A binder for this site on a MarR family DNA-binding transcriptional regulator from Actinoplanes had to match a chemically mixed surface. A long helix displayed aromatic, aliphatic and very small side chains among charged ones, loops exposed backbone groups and hydroxyls, and a neighboring helix carried arginines. The problem was to cover the nonpolar parts without leaving polar groups buried and unpaired.

Target sequence: MTTAVVPTPAGNLLSSSEEQFFNLFLSAAAAVHRRVSTDLVHDHSITLSDYRALRNLDVATDRRMRLQALADASFLSRSRISRMVRTFERRGFVQRERAEDDGRGWYVRLTPAGQSWLTYFEHSYAQSVRRHALSALDPAAVRAVTAAAQLLA

Starting design, an 84-residue minibinder: MMTREERLEALKNQKEDFRPFAAGIRAIVARARRDAKRQVDAKRANGTLTPAEQARYESMLREYDGIHDYLDRHLQEIQEEIDE

All structures and binding effects were computed with a model rather than measured. The binder laid two helices against the target, and each mutant was ranked against the baseline, meaning the best design up to that point.

## Mutant 1: R7M/E16V/I67Y

With R7M/E16V/I67Y made together, binding was predicted to be severely compromised. In the starting design, binder R7 hydrogen-bonded to target H42, binder E16 formed a salt bridge with target R83, and I67, on the binder's second helix, rested against target N23. The mutant could not be placed reliably, so its contacts were unknown. Lost polar pairings or the bulk of tyrosine could have been responsible, and none of the edits was kept.

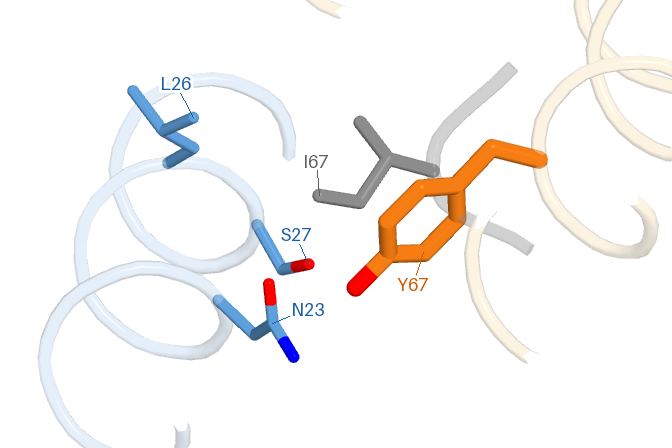
I67Y overlaid on the earlier design's pose, with the old side chain in gray, the new one in orange and target N23, L26 and S27 in blue. The close-ups each come from a single predicted structure, whose polar contacts are dashed; a bond that most other predictions lack is treated as absent in the text.

## Mutant 2: R56V

R56V gave a predicted loss of affinity. From the binder's second helix, R56 had lain against target L13 and hydrogen-bonded to the backbone of target L14. Valine is short and has no side-chain donor, so it probably could not hold this loop, although no trustworthy pose was available to confirm that. The starting design remained the baseline.

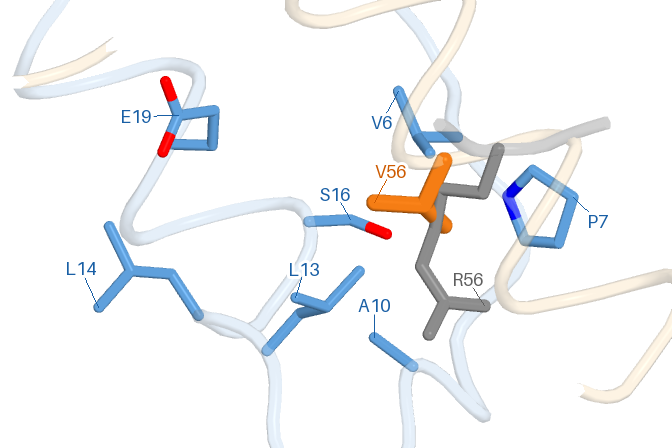
R56V with nearby target residues, including L13, L14, S16 and E19.

## Mutant 3: Q39I

The modeled complex suggested that Q39I tightened binding relative to the baseline. Q39, on the binder's first helix, had touched only target G11, whereas isoleucine extended the contact along the loop to target N12 and L13. A branched hydrocarbon plausibly suited the leucine there better than a polar amide did. Q39I was carried forward.

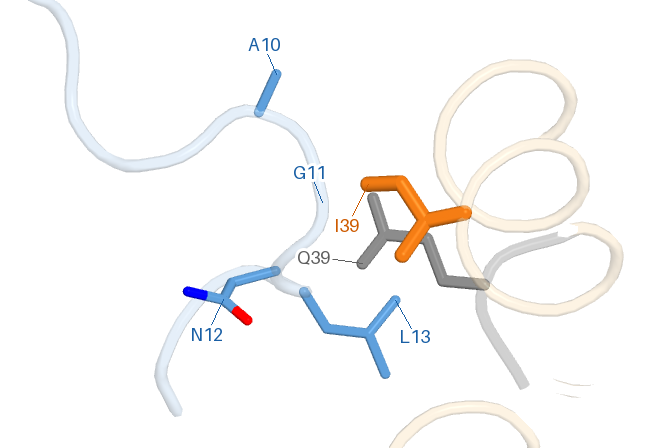
Q39I beside target A10, G11, N12 and L13.

## Mutant 4: F21T

For the F21T mutant, predicted binding deteriorated sharply. F21, on the binder's first helix, had covered target A29, A30 and H33, where the small alanines presumably left room for a ring. Threonine found no lasting partner. Distant contacts also disappeared, including binder I39 with target G11 and binder Y64 with target F22, suggesting that the ring helped seat the whole binder. F21 was retained.

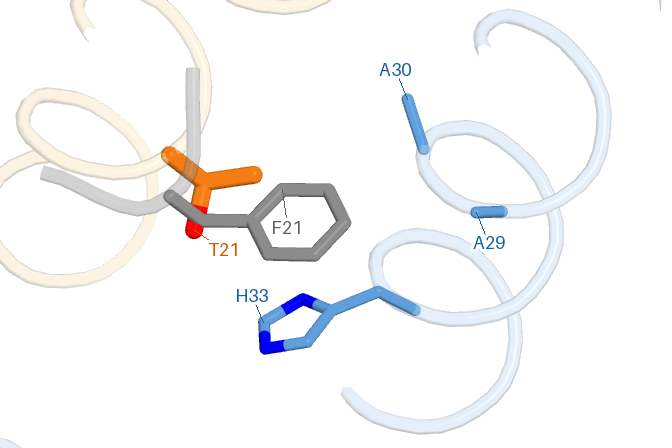
F21T opposite target A29, A30 and H33.

## Mutant 5: M2P

With M2P in place, binding was expected to stay about the same. In the binder's N-terminal loop, methionine had touched target H42 and S45, while proline touched target H44 and S45. Binder Q14 also gained a hydrogen bond to the backbone of target R34. One peripheral contact seemed to substitute for another, and the edit was not adopted.

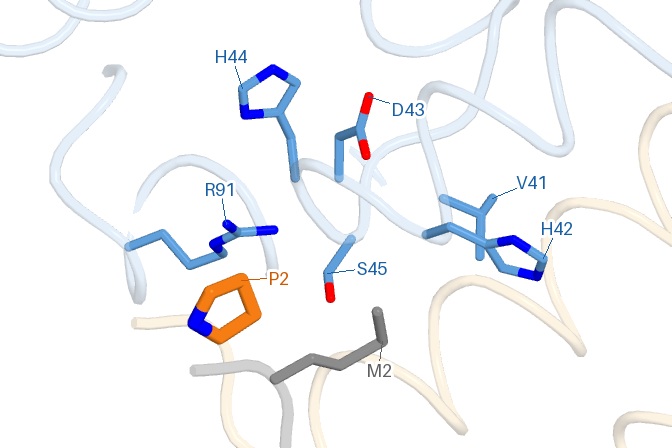
M2P near target V41 through S45 and R91.

## Mutant 6: K43Y

K43Y left predicted affinity roughly level with the baseline. K43, on the binder's first helix, had hydrogen-bonded to target N12 and the backbone of target G11. Tyrosine kept the bond to N12, and elsewhere binder R7 gained one to target H42. Either polar tip apparently served at this loop, and the baseline kept lysine.

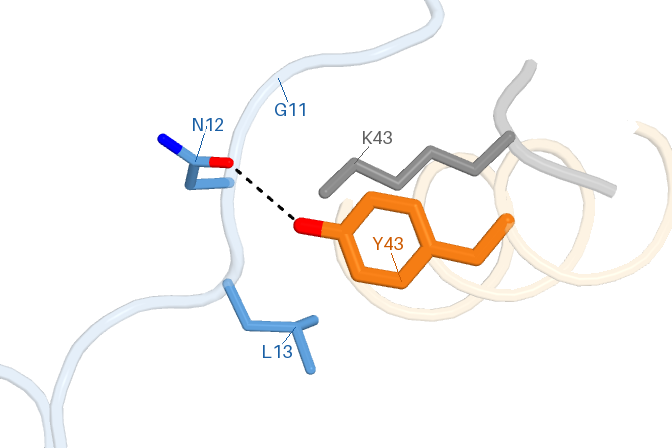
K43Y alongside target G11, N12 and L13.

## Mutant 7: Y70H

Modeling suggested that Y70H made little difference to binding. Both rings leaned on target S27 from the binder's second helix, so the larger one appeared dispensable. Elsewhere, binder R7 and Q14 gained hydrogen bonds, while binder D17 came close to the like charge of target D50. These shifts may have offset each other, and the baseline stood.

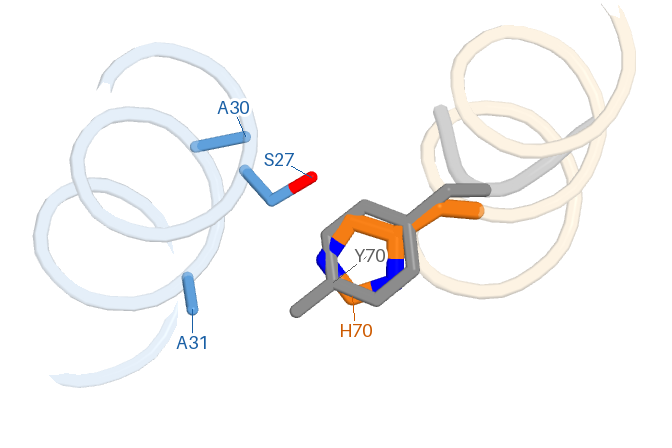
Y70H facing target S27, A30 and A31.

## Mutant 8: Q14S/E63G/Y70L

For the Q14S/E63G/Y70L mutant, computed binding improved. Binder Q14 had contacted target S37 and V41 and hydrogen-bonded to target T38; serine bonded to S37 instead. Binder E63 had bonded to target N23 but sat near the negative charge of target E19, whereas glycine only grazed N23. Binder L70 preserved the contact with target S27, and binder I78 newly met target R34.

Relief of charge repulsion was a plausible contributor, but no mutant isolated any of these edits. All three entered the baseline.

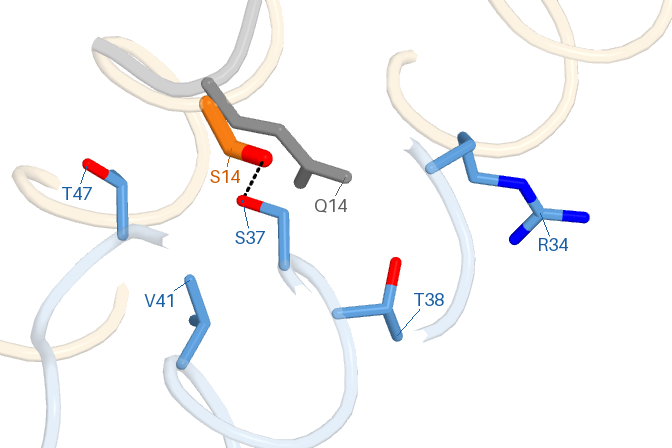
Q14S among target R34, S37, T38, V41 and T47.

## Mutant 9: R56P

Once R56P was introduced, binding was predicted to suffer. The binder lost arginine's packing against target L13 and its hydrogen bond to the backbone of target L14, leaving proline only a glancing contact with target E19. Like valine, proline probably lacked both the reach and the donor for this loop, and it may also have strained the binder's helix. R56 stayed.

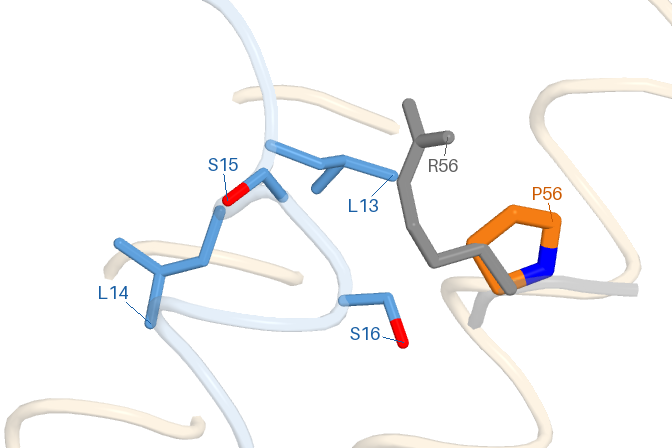
R56P next to target L13, L14, S15 and S16.

## Mutant 10: N13A

N13A brought a drop in predicted affinity. N13, on the binder's first helix, had nestled against target R80, while alanine scarcely reached that arginine or target T47. A methyl group was probably too small to fill the space. A new contact between binder R7 and target H42 did not make up the difference, and the edit was dropped.

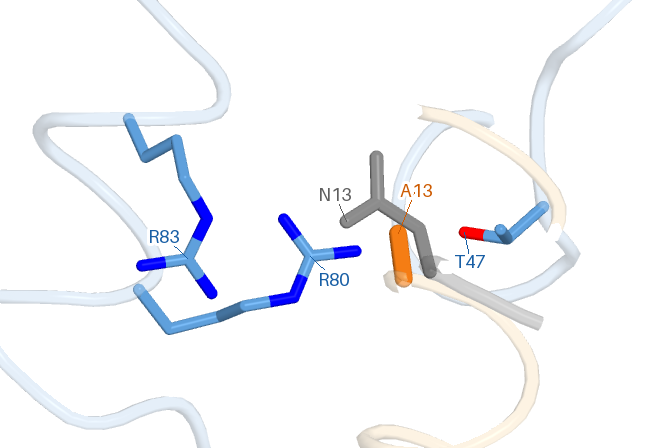
N13A with target T47, R80 and R83.

## Mutant 11: I28M

The modeled complex indicated that I28M left binding essentially unchanged. From the binder's first helix, isoleucine had spanned target F22 and L26, whereas methionine contacted L26 alone. The position stayed hydrophobic, which may have sufficed with other binder residues lying near target F22. The baseline kept isoleucine.

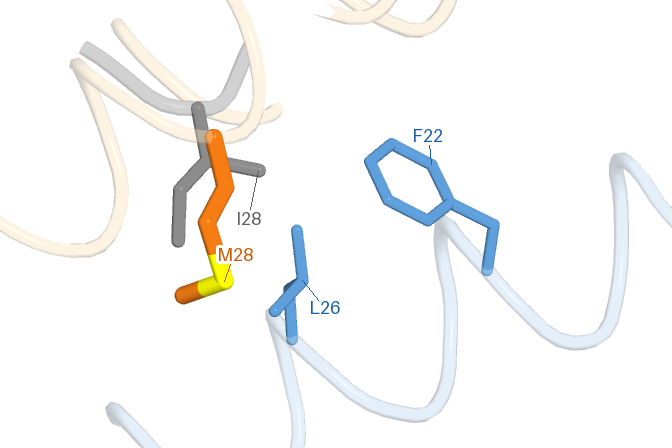
I28M beside target F22 and L26.

## Mutant 12: S14W/M60K/H74E

For S14W/M60K/H74E, predicted binding deteriorated greatly. At binder position 14, tryptophan traded the hydrogen bond to target S37 for packing across target S37, T38 and V41. Binder K60 kept methionine's contacts with target L13, L14 and E19, adding a salt bridge to E19 and a hydrogen bond to the L14 backbone. Binder E74 still touched target R34 but lost histidine's hydrogen bond to it and its coverage of target A30 and A31.

Binder E9 also lost a salt bridge to target R90, and binder A10 lost contact with target V41. Tryptophan may have displaced its neighbors, or the new charges may have been costly to desolvate, but these effects could not be separated. The baseline was unchanged.

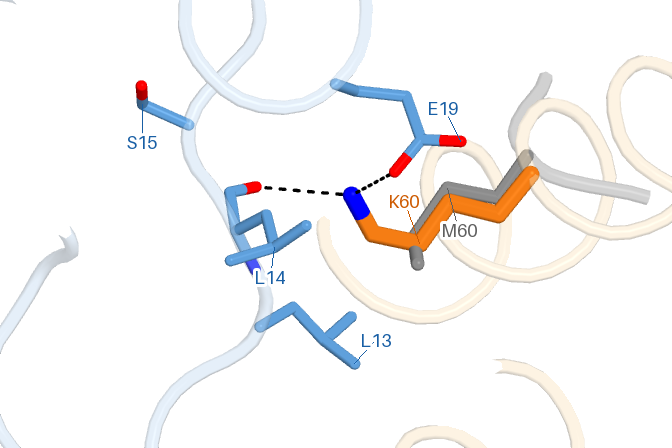
M60K with target L13, L14, S15 and E19.

## Mutant 13: N13L/F21S/I67V

With N13L/F21S/I67V applied, binding was expected to be much weaker. Binder L13 still met target R80, and binder V67 still met target N23. Binder S21, however, held none of the ring's contacts with target A29, A30 and H33, and nearby binder D17 and I25 lost packing against target S49 and A30, respectively. The resemblance to F21T made the missing ring the likeliest cause, though the other edits could have contributed. None was kept.

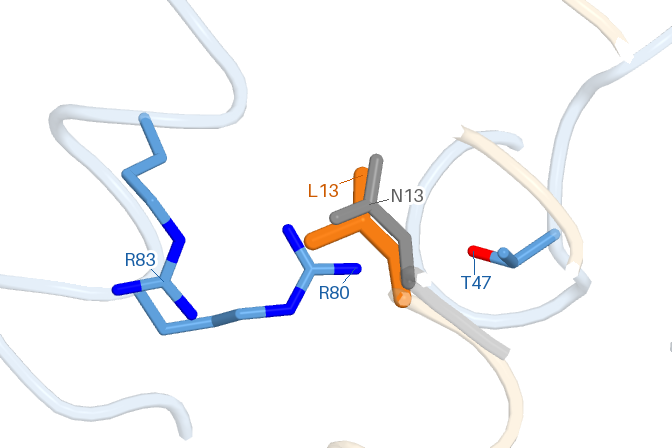
N13L near target T47, R80 and R83.

## Mutant 14: R56Q

R56Q came out near parity in predicted affinity. The binder's glutamine reproduced arginine's contact with target L13 and its bond to the backbone of target L14, and added hydrogen bonds to target S16 and E19. Set beside valine and proline, this suggested that a long, helix-compatible donor mattered more than positive charge. The baseline retained arginine.

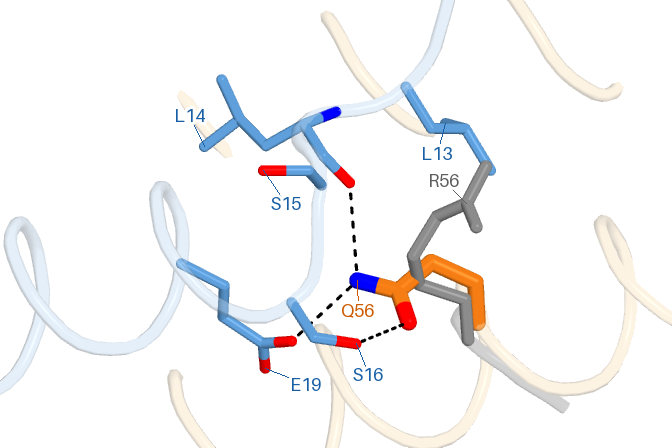
R56Q alongside target L13 through S16 and E19.

## Mutant 15: E81D

The model suggested that E81D did not appreciably change binding. Near the end of the binder's second helix, E81 had hydrogen-bonded to target H42, while the shorter aspartate made no persistent contact. That bond probably contributed little, as is common at interface edges where water competes. The edit was not carried forward.

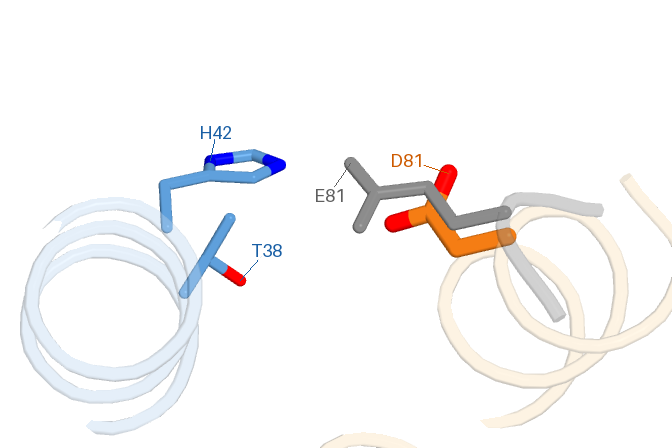
E81D with target T38 and H42.

## Mutant 16: P20D

For the P20D mutant, modeled binding improved. P20, within the binder's first helix, had made no stable contact with the target. Aspartate settled against target L76 and S77 and hydrogen-bonded to both the side chain and the backbone of S77. Binder E16, D17 and F21 gained packing against target R80, L76 and F75, respectively, although binder E9 lost its links to target T87 and R90, and binder F21 left target A30.

A carboxylate suited the loop's hydrogen-bond donors, and removing proline may also have relaxed the helix. P20D joined the baseline.

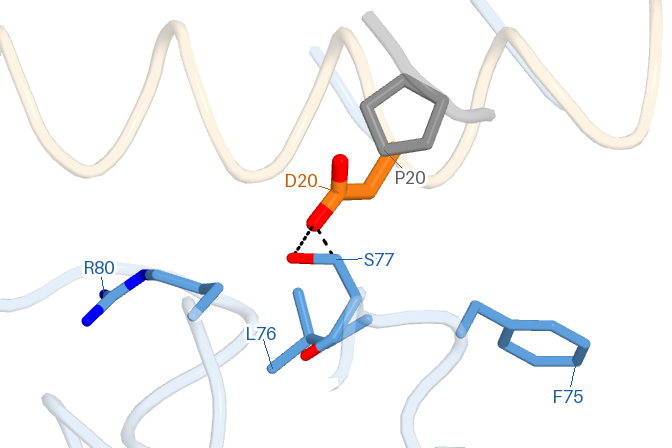
P20D beside target F75, L76, S77 and R80.

## The design and the site

The best design of the series carried Q14S/P20D/Q39I/E63G/Y70L and ranked far above the start in predicted binding.

Its sequence: MMTREERLEALKNSKEDFRDFAAGIRAIVARARRDAKRIVDAKRANGTLTPAEQARYESMLRGYDGIHDLLDRHLQEIQEEIDE

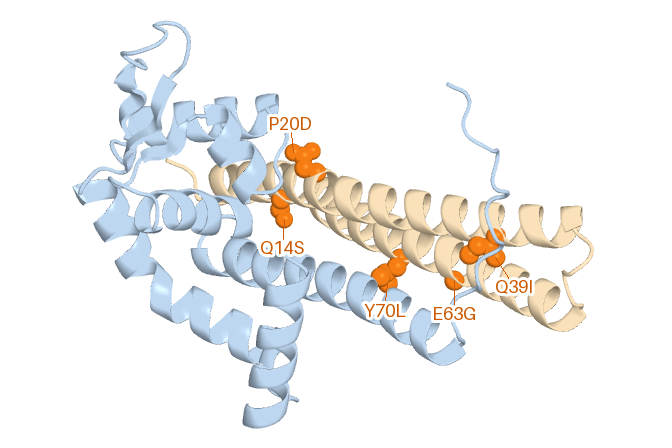
The whole complex, with the target in pale blue, the binder in pale orange and the side chains changed by Q14S/P20D/Q39I/E63G/Y70L as orange spheres.

The predictions favored a large nonpolar ring at binder position 21, over target A29 and H33, with the target loops on either side engaged. The loop around target L13 was best served by a branched hydrophobe at binder position 39 and a long hydrogen-bond donor, arginine or glutamine, at 56. The region around target S77 and R80 favored aspartate at binder position 20 and more bulk than alanine at 13. Binder S14, G63 and L70 were supported only as a set, while binder positions 2, 28, 43, 70 and 81 tolerated the single edits tried.

The predictions argued against small polar residues at binder position 21, valine or proline at 56, and alanine at 13. They also strongly disfavored R7M/E16V/I67Y, which replaced the charged partners of target H42 and R83 while adding bulk near target N23, and S14W/M60K/H74E, which brought bulk and new charges into the interface together.